Interviewer: The target is a YchJ-like middle NTF2-like domain-containing protein from Flavobacteriaceae, and the binder is a nanobody. Both chains are numbered sequentially from their first residue.
Target sequence: MECPCGSEHKLADCCMPFLQGSQYPTTAEALMRSRYTAYVVANAKYLIDTTHPRTRHLYSKKSILQWASENQWLRLEIESASALQIVFRAYFKDAKGQDHQHYENSTFEFLGEKLYYVSGTFEE
Starting binder sequence: QVQLQESGGGLVQAGSSLRLACAATGSYFRILEMGWYRQAPGKQRGMVAIIAEDGSTNYADSVKGRFTISRDNAKNTVYLQMNSLKPEDTATYYCHAKVVRQRLFSAKPRDYWGQGTQVTVSS

Folding the sequences together gives this model.
Amino acid sequence: MECPCGSEHKLADCCMPFLQGSQYPTTAEALMRSRYTAYVVANAKYLIDTTHPRTRHLYSKKSILQWASENQWLRLEIESASALQIVFRAYFKDAKGQDHQHYENSTFEFLGEKLYYVSGTFEE
Amino acid sequence: QVQLQESGGGLVQAGSSLRLACAATGSYFRILEMGWYRQAPGKQRGMVAIIAEDGSTNYADSVKGRFTISRDNAKNTVYLQMNSLKPEDTATYYCHAKVVRQRLFSAKPRDYWGQGTQVTVSS
Repeated sequence: MECPCGSEHKLADCCMPFLQGSQYPTTAEALMRSRYTAYVVANAKYLIDTTHPRTRHLYSKKSILQWASENQWLRLEIESASALQIVFRAYFKDAKGQDHQHYENSTFEFLGEKLYYVSGTFEE
Repeated sequence: QVQLQESGGGLVQAGSSLRLACAATGSYFRILEMGWYRQAPGKQRGMVAIIAEDGSTNYADSVKGRFTISRDNAKNTVYLQMNSLKPEDTATYYCHAKVVRQRLFSAKPRDYWGQGTQVTVSS
């Protein structure tokens, strides 16, 4: 089964070890891809746990699950990647069958040895 | 979008009671705080009562003991029970909500206001 993140690797060899907790992403791109895959498989715990503690309070499992379950996730495109910033587009289809894009410039930070998602800017 | 719909205002005699309601509707939001503010003609809008996500409440001194705020989480609705109304309570009452709007990974705090409901207390 190919990984939903679009890496062209199998899920078992790409994002699944991160989602299962046997490995932890060491680059912003790997963390970003694993978080997208977590949305595709509706893994809200992973999304909360990989959000930096200083911004984590803004998120809820209920809202994450609603986003994940009400939309059909089509693909992920990484437009640029640096040590601590990722610019990406996520493509999805809503419950009415209409196509949408989510464009985001995401910021990441280390807390100790682990990398966390902090926040993103996006157009509404 | 998040929308706030107020109801329950009106004209009453001093000493009477009224109950205001405000329902929050929309998708992909989480309520951090809801409450009521009021504005009389020529005055600034001021806090009346607020209730936070954890259930804690805060009241303006002028309404303590007379007004009670409560919440129905299943309906995303807050209520303001206003007892022992005075002419000084005459104002437009506005519902306010602090929410977090979420879109995929991102979450943004947002403030929303209702259109207002008139409360008039006659002597």
Which surface of the target does the binder cover?

Designer: A mostly aromatic patch with polar edges. Helices supply the target's Met32, Arg35, Tyr36, Tyr39, Leu58, Ser63 and Trp67; strands supply Trp73, Phe88, His102, Glu104, Tyr117 and Phe122; Tyr59 and Glu124 lie in loops. Binder CDR3 does most of the covering. Its Phe105 sits among Met32, Arg35, Tyr36, Tyr39, Phe88 and Tyr117, with Leu104 beside it. From CDR1, Tyr28 rests on Gln66 and Trp67, and Arg30 hydrogen-bonds to the backbone of His57 and Tyr59. All the structures and binding effects discussed here are computed predictions; none is a measurement.

Interviewer: Thinking about Gln102Trp/Ala107Lys in CDR3. Worth it?

Designer: Probably not; binding is predicted to fall sharply, so the starting design remains the best design so far. Gln102 hydrogen-bonds to the target's Tyr39 and touches Ser63, while Ala107 lies on Leu58 and Tyr59. The model can't place the altered binder with confidence, so no new contacts can be read. Both substitutions bring in much larger side chains, which may not fit, but the pair can't say which one matters.

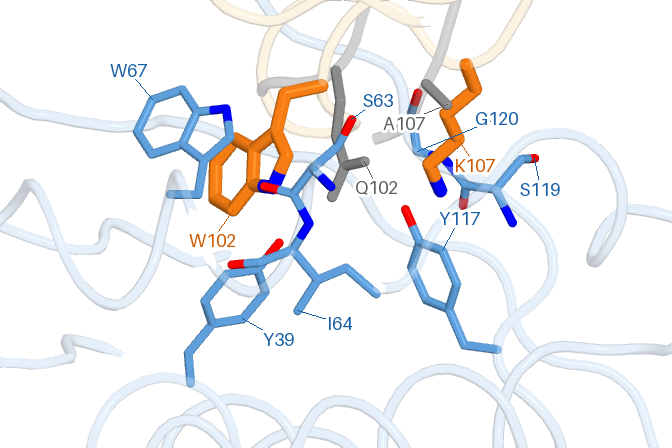
Gln102Trp/Ala107Lys near the target's Tyr39, Ser63, Ile64 and Trp67, with the old side chains gray, the new ones orange and the target's residues blue. Throughout, dashed lines are the polar contacts of just the one model drawn; the discussion ignores those that don't recur across predictions.

Interviewer: In short, what is the expected effect on binding of Lys108Arg, late in CDR3?

Designer: Expected to have no real effect, and the starting design stays in place. Lys108 lies against the target's Phe122, and Arg108 does the same. One long, positively charged side chain replaces another, which probably explains the near tie.

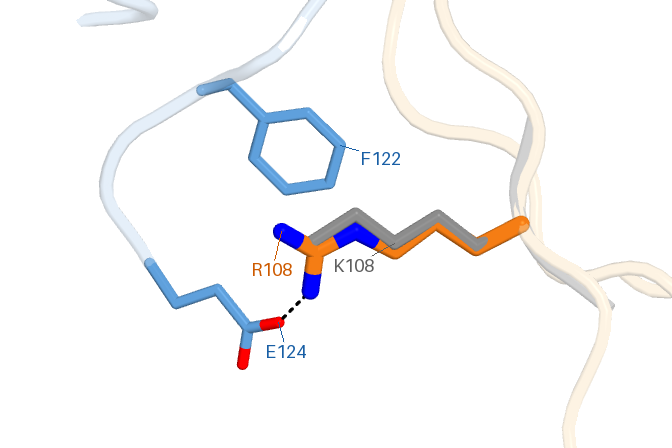
Lys108Arg beside the target's Phe122 and Glu124.

Interviewer: How does binding shift, if at all, with Tyr28Arg in CDR1 and Val100Tyr in CDR3?

Designer: It shifts downward, by a large predicted margin, and the starting design is kept. Tyr28 covers the target's Gln66 and Trp67 and hydrogen-bonds to Glu70; Val100 touches Leu58. The variant has no pose reliable enough to show what replaces those contacts. The contacts therefore don't explain the fall, and the two substitutions can't be separated.

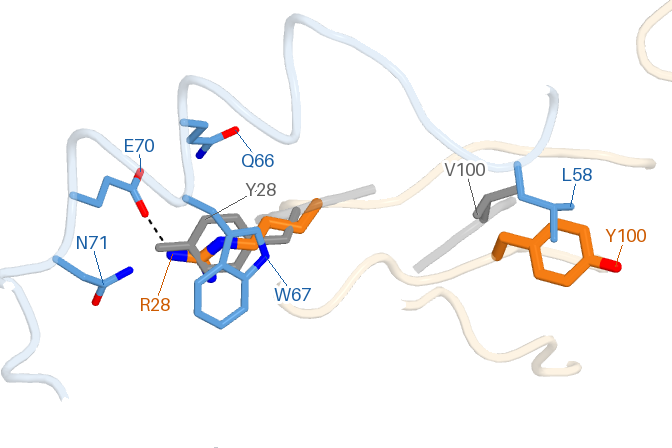
Tyr28Arg/Val100Tyr near the target's Leu58, Gln66, Trp67 and Glu70.

Interviewer: Thinking about Tyr28Asn/Phe105Lys, one substitution in each of the same two loops. Worth it?

Designer: Probably not; a large loss of binding is predicted, and the starting design still leads. Phe105 is the most buried-looking contact in CDR3, surrounded by the target's Met32, Tyr36, Tyr39, Phe88 and Tyr117. The new pose is too uncertain to interpret. A charged lysine is likely a poor match for that greasy, aromatic setting, but Tyr28 changes too, so the blame can't be assigned.

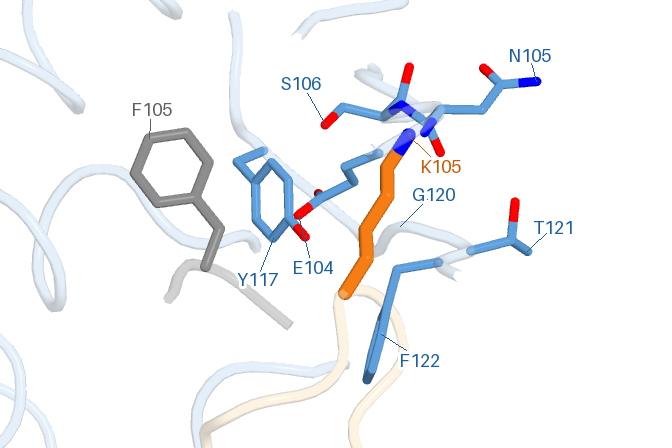
Phe105Lys, one of the two substitutions in this design, with the target's Glu104, Tyr117 and Phe122 among the residues drawn.

Interviewer: What is the expected effect of Ser106Lys, the neighbor of Phe105?

Designer: Expected to diminish binding, and strongly. The starting design carries on unchanged. Ser106 hydrogen-bonds to the target's Glu104 and rests on Phe122. Lysine could in principle pair with Glu104's negative charge, yet the model settles on no dependable pose. Its greater size may be the problem at this position, though no contacts are available to confirm that.

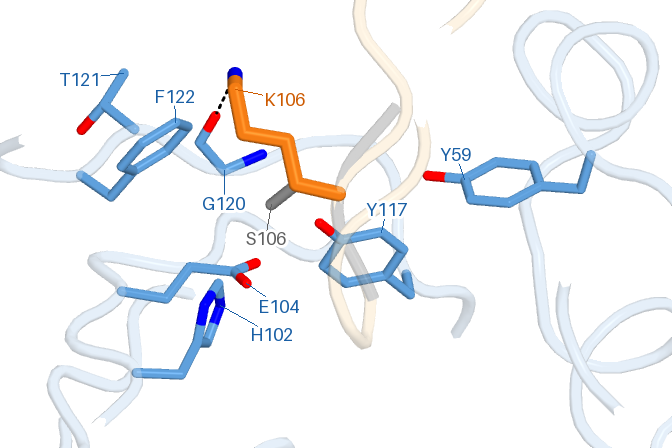
Ser106Lys near the target's Glu104, Tyr117, Gly120 and Phe122.

Interviewer: How does binding shift with Pro109Phe/Arg110Gln, at the end of CDR3?

Designer: It doesn't shift appreciably in the prediction, so the starting design is retained. Pro109 makes only marginal contact with the target's Leu58, whereas Phe109 lies firmly against it. Arg110 has a salt bridge with Glu124, and Gln110 keeps no lasting contact. A gain and a loss may be cancelling out, but neither substitution is modelled alone.

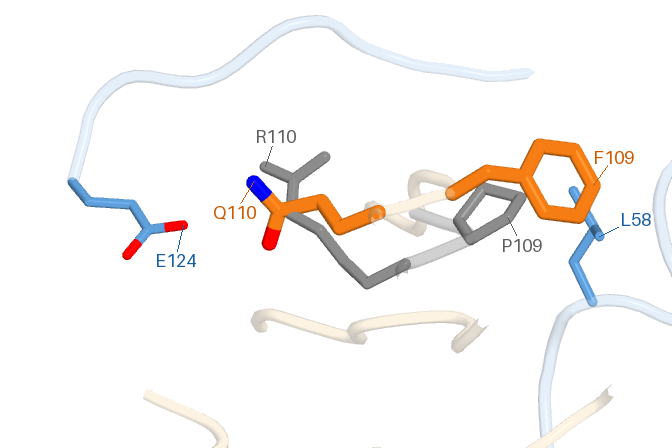
Pro109Phe/Arg110Gln beside the target's Leu58 and Glu124.

Interviewer: Thinking about Arg103Tyr, in the middle of CDR3. Worth it?

Designer: Probably, yes. A gain in binding is predicted, and Arg103Tyr becomes the best design so far. Arg103 touches the target's Trp67, His102 and Phe122, with hydrogen bonds to His102 and to the backbone of Gln101. Tyr103 gives up most of that, keeps Phe122, and adds contact and a hydrogen bond with Glu124. Nearby, binder Ser106 gains a hydrogen bond to Tyr117. An aromatic ring plausibly suits Phe122 better than a charged chain does.

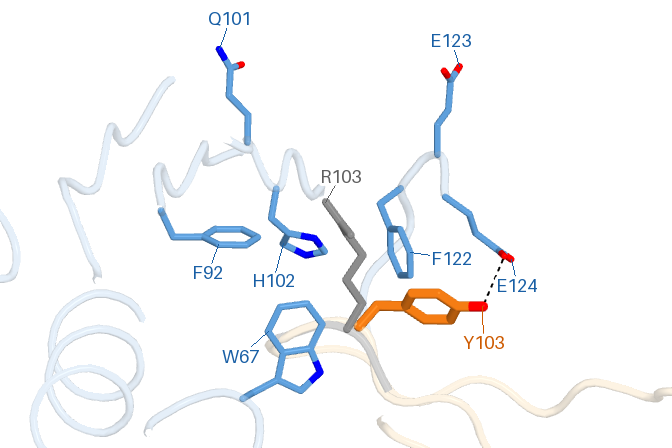
Arg103Tyr near the target's Trp67, His102, Phe122 and Glu124.

Interviewer: With Tyr103 carried forward, what is the expected effect of Leu104Phe?

Designer: Expected to enhance binding. This design takes over as the best so far, now with Tyr103 and Phe104. Leu104 touches the target's Tyr39, Trp73 and His102. Phe104 keeps all three and reaches Tyr36, Trp67, Phe88 and Ala90 as well, while the backbone hydrogen bond to Tyr39 stays. The likely reason is simple: a larger, aromatic side chain covers more of an aromatic surface.

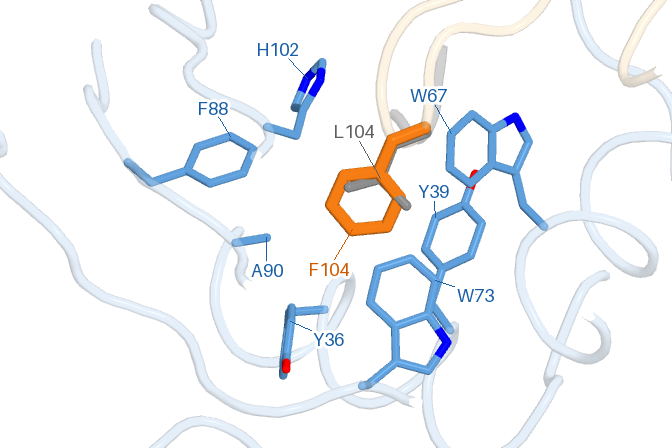
Leu104Phe among the target's Tyr36, Tyr39, Trp67, Trp73, Phe88 and His102.

Interviewer: How does binding shift if the next two positions change together, as Phe105Trp/Ser106Tyr?

Designer: It shifts downward, and the predicted drop is large. The design with Tyr103 and Phe104 stays the best. Phe105 is ringed by target side chains, and Ser106 hydrogen-bonds to Glu104 and Tyr117. Once again the model offers no trustworthy pose. Both replacements are bulkier, so crowding is a reasonable suspicion, but it can't be pinned on either one.

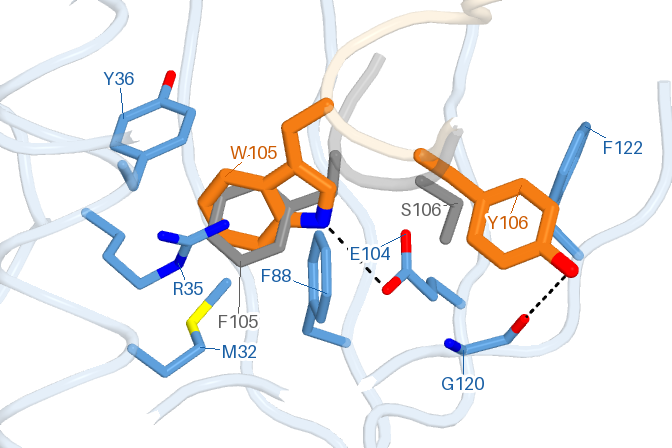
Phe105Trp/Ser106Tyr near the target's Met32, Arg35, Tyr36, Phe88, Glu104 and Phe122.

Interviewer: Thinking about a smaller step, Ser106Thr. Worth it?

Designer: Not for binding; no meaningful change is expected, and the best design so far keeps its serine. Ser106's hydrogen bonds to the target's Glu104 and Tyr117 disappear. Thr106 instead hydrogen-bonds to the backbone of Gly120, touches Glu104 and stays on Phe122. Threonine is only slightly larger and still polar, so one set of contacts seems to stand in for the other.

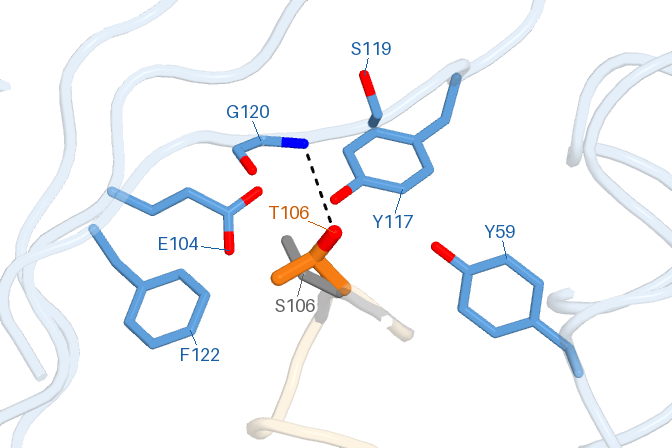
Ser106Thr near the target's Glu104, Tyr117, Gly120 and Phe122.

Interviewer: What is the expected effect of Tyr28Asn on its own?

Designer: Expected to diminish binding greatly, so Tyr28 stays in the best design so far. Tyr28 lies on the target's Gln66 and Trp67, hydrogen-bonds to Glu70 and Asn71, and makes a backbone hydrogen bond to Gln66. Asn28 keeps only Trp67. Asparagine is polar but small and lacks the ring, which probably accounts for the lost contact. It also means the earlier pairing with Phe105Lys contained at least one substitution that is costly by itself here.

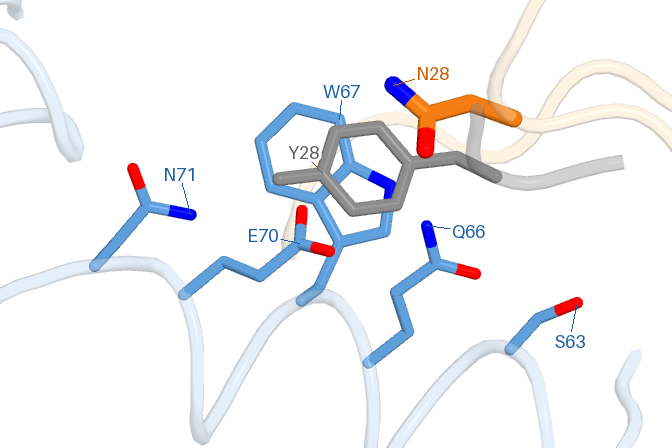
Tyr28Asn near the target's Gln66, Trp67, Glu70 and Asn71.

Interviewer: How does binding shift with Tyr28Val/Ser106Ile?

Designer: It shifts downward, again by a wide predicted margin, and the best design so far is unchanged. Val28 has no lasting contact with the target. Ile106 does find neighbors, touching Glu104, Gly120, Thr121 and Phe122, but binder Gln102 loses its packing on Trp67 and Tyr103 loses Glu124. The emptied CDR1 contact fits what Asn28 suggests, though Ile106 may contribute to the fall too.

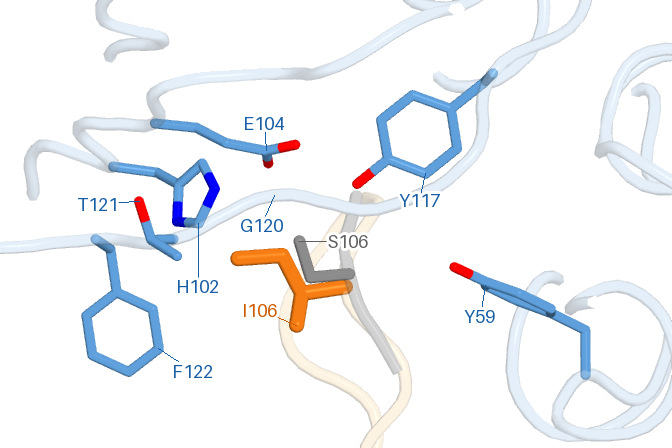
Ser106Ile, one of the two substitutions in this design, near the target's Glu104, Gly120, Thr121 and Phe122.

Interviewer: Thinking about Ser27Ala/Phe104Ile. Worth it?

Designer: Probably not; binding is predicted to fall a long way, and Phe104 remains in the best design so far. Ser27, in CDR1, makes only slight contact with the target's Gln66, while Phe104 touches seven target residues. No new pose is clear enough to compare. Losing the aromatic ring at 104 is the likelier cause, but the pairing leaves that unproven.

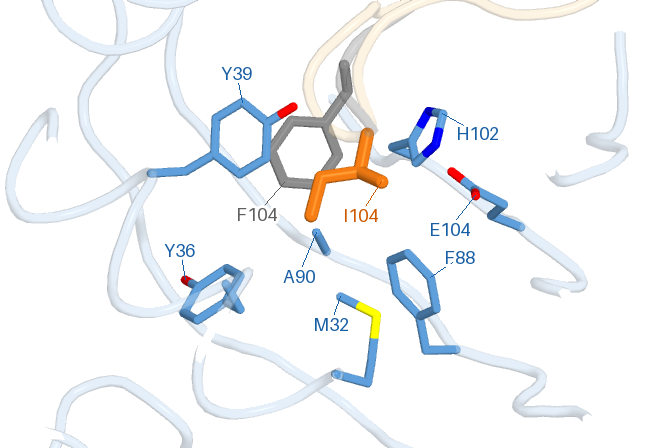
Phe104Ile, one of the two substitutions in this design, near the target's Tyr36, Tyr39, Phe88 and His102.

Interviewer: What is the expected effect of Tyr103Asn?

Designer: Expected to diminish binding, plainly though not drastically. Tyr103 is kept. It lies on the target's Phe122 and Glu124; Asn103 leaves both and touches Trp67 instead. Phe104 also loses its contact with Trp67, and Tyr28 its hydrogen bond to Asn71. A small polar side chain probably can't replace the ring on Phe122.

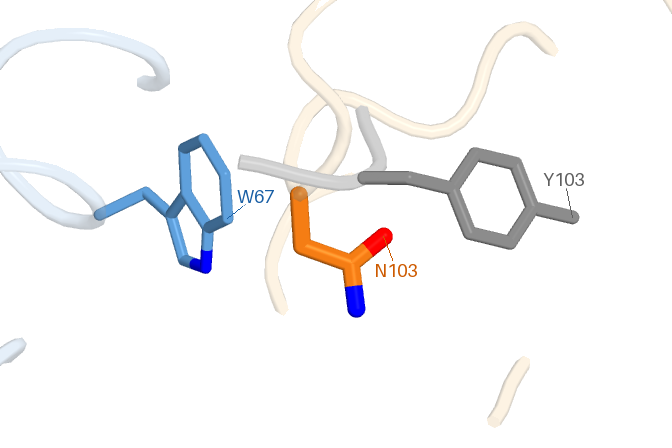
Tyr103Asn beside the target's Trp67.

Interviewer: How does binding shift with Phe105Leu, which stays hydrophobic?

Designer: It shifts downward, a clear predicted loss, and the best design so far keeps Phe105. Leu105 still touches the target's Met32, Tyr39 and Phe88, but lets go of Arg35, Tyr36 and the side chain of Tyr117. The backbone hydrogen bond to Tyr59 goes as well. Being hydrophobic seems not to be enough here; the smaller, non-aromatic leucine covers less.

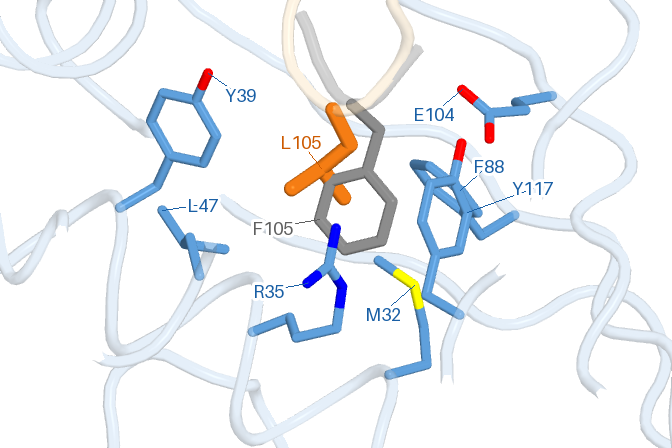
Phe105Leu among the target's Met32, Arg35, Tyr39, Phe88 and Tyr117.

Interviewer: Thinking about Gln102Tyr, given how well aromatic residues match this surface. Worth it?

Designer: Probably not; binding is predicted to fall, by a plain amount, and Gln102 stays. Tyr102 gains contact with the target's Leu58 and Tyr59 and a hydrogen bond to the backbone of Leu58. It gives up the hydrogen bond to Tyr39 and the packing on Ile64 and Trp67. Phe104 loses Trp67 too. The bulkier side chain seems to trade away more than it brings.

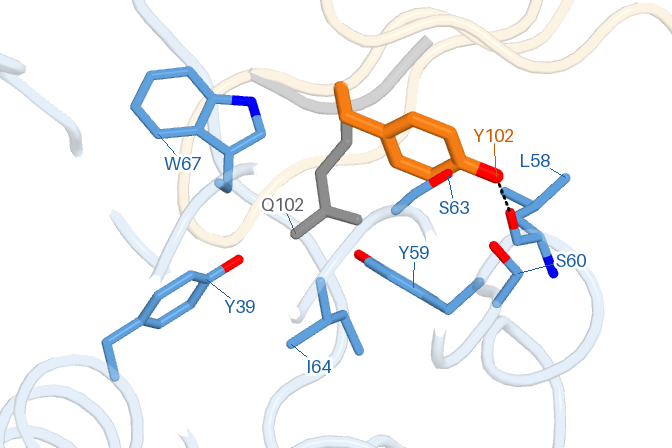
Gln102Tyr near the target's Tyr39, Leu58, Tyr59, Ser63, Ile64 and Trp67.

Interviewer: What is the expected effect of Val100Asp, at the start of the CDR3 contact?

Designer: Expected to diminish binding severely, so Val100 is retained in the best design so far. Val100 rests on the target's Leu58. The aspartate variant yields no confident placement, so its contacts are unknown. A negative charge is likely unwelcome beside a leucine, although that alone may not explain so large a fall.

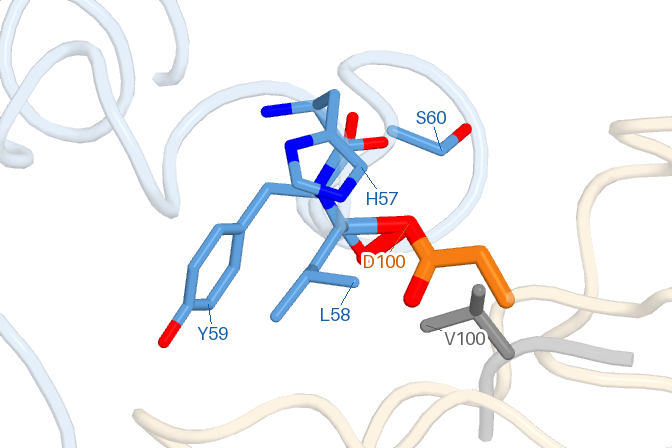
Val100Asp near the target's His57, Leu58, Tyr59 and Ser60.

Interviewer: How does binding shift with Ser106Ala/Ala107Val?

Designer: It shifts upward, and the predicted gain makes this the best design so far. Ala106 loses the hydrogen bonds to the target's Glu104 and Tyr117 but stays on Phe122. Val107 still covers Leu58 and Tyr59, without the backbone hydrogen bond to Tyr59. Elsewhere, Gln102 gains hydrogen bonds to Ser63 and the backbone of Ile64, and Lys108 forms a salt bridge with Glu124. Those gains may outweigh the losses, but the two substitutions can't be credited separately.

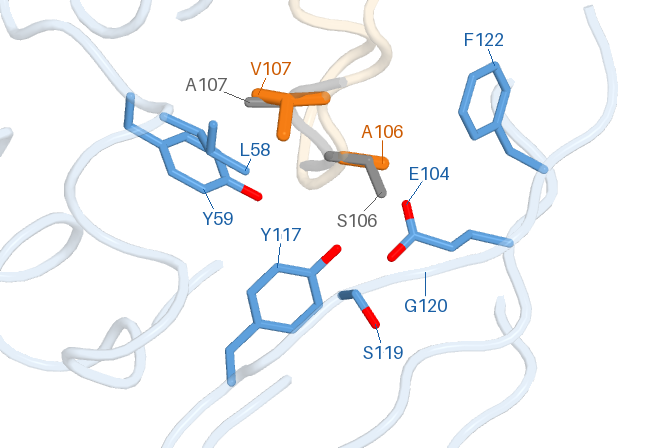
Ser106Ala/Ala107Val near the target's Leu58, Tyr59, Glu104, Tyr117 and Phe122.

Interviewer: Which design ends up as the overall best?

Designer: This last one. It carries Arg103Tyr, Leu104Phe, Ser106Ala and Ala107Val, and its predicted binding is far better than the starting design's.
Final binder sequence: QVQLQESGGGLVQAGSSLRLACAATGSYFRILEMGWYRQAPGKQRGMVAIIAEDGSTNYADSVKGRFTISRDNAKNTVYLQMNSLKPEDTATYYCHAKVVRQYFFAVKPRDYWGQGTQVTVSS

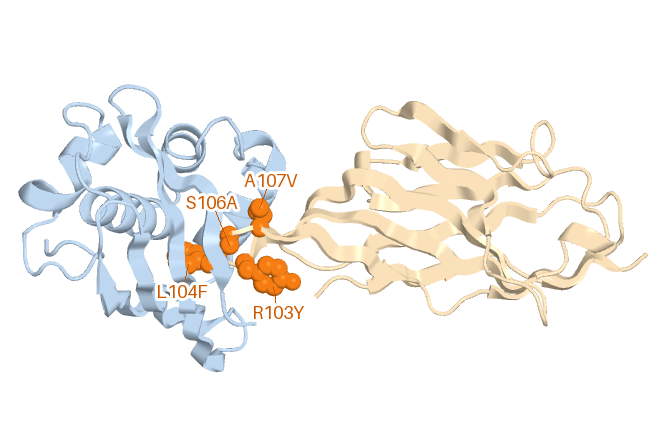
The whole final complex, with the target in pale blue, the binder in pale orange and the side chains that differ from the start as orange spheres.

Interviewer: What does this target want from a binder?

Designer: The predictions favor aromatic side chains at the core of the contact. Position 105 wants phenylalanine: leucine is predicted to be weaker, while tryptophan and lysine appear only in poorly predicted pairs. Position 104 favors phenylalanine over leucine, and isoleucine looks poor, with the doubt that Ser27 changes alongside it. Position 103 favors tyrosine, over Phe122 and Glu124, to arginine or asparagine.

In CDR1, Tyr28 is worth keeping for its ring and its hydrogen bonds around Gln66, Trp67 and Asn71. Arg30 holds the backbone of His57 and Tyr59, but no substitution tests it.

The edges are more particular. Position 102 favors glutamine, which hydrogen-bonds to Tyr39 and Ser63, over the bulkier tyrosine. Position 100 favors a small hydrophobic residue on Leu58, and aspartate is best avoided. Position 106 favors something small: serine and threonine are predicted to be about equal, lysine is much worse, and alanine does well alongside Val107. Position 108 accepts lysine or arginine near Phe122 and Glu124.

What to avoid, then, is charge against the hydrophobic contacts, extra bulk where the fit looks tight, and the loss of a central ring. Matching the aromatic surface helps only where the ring has room and costs no better contact.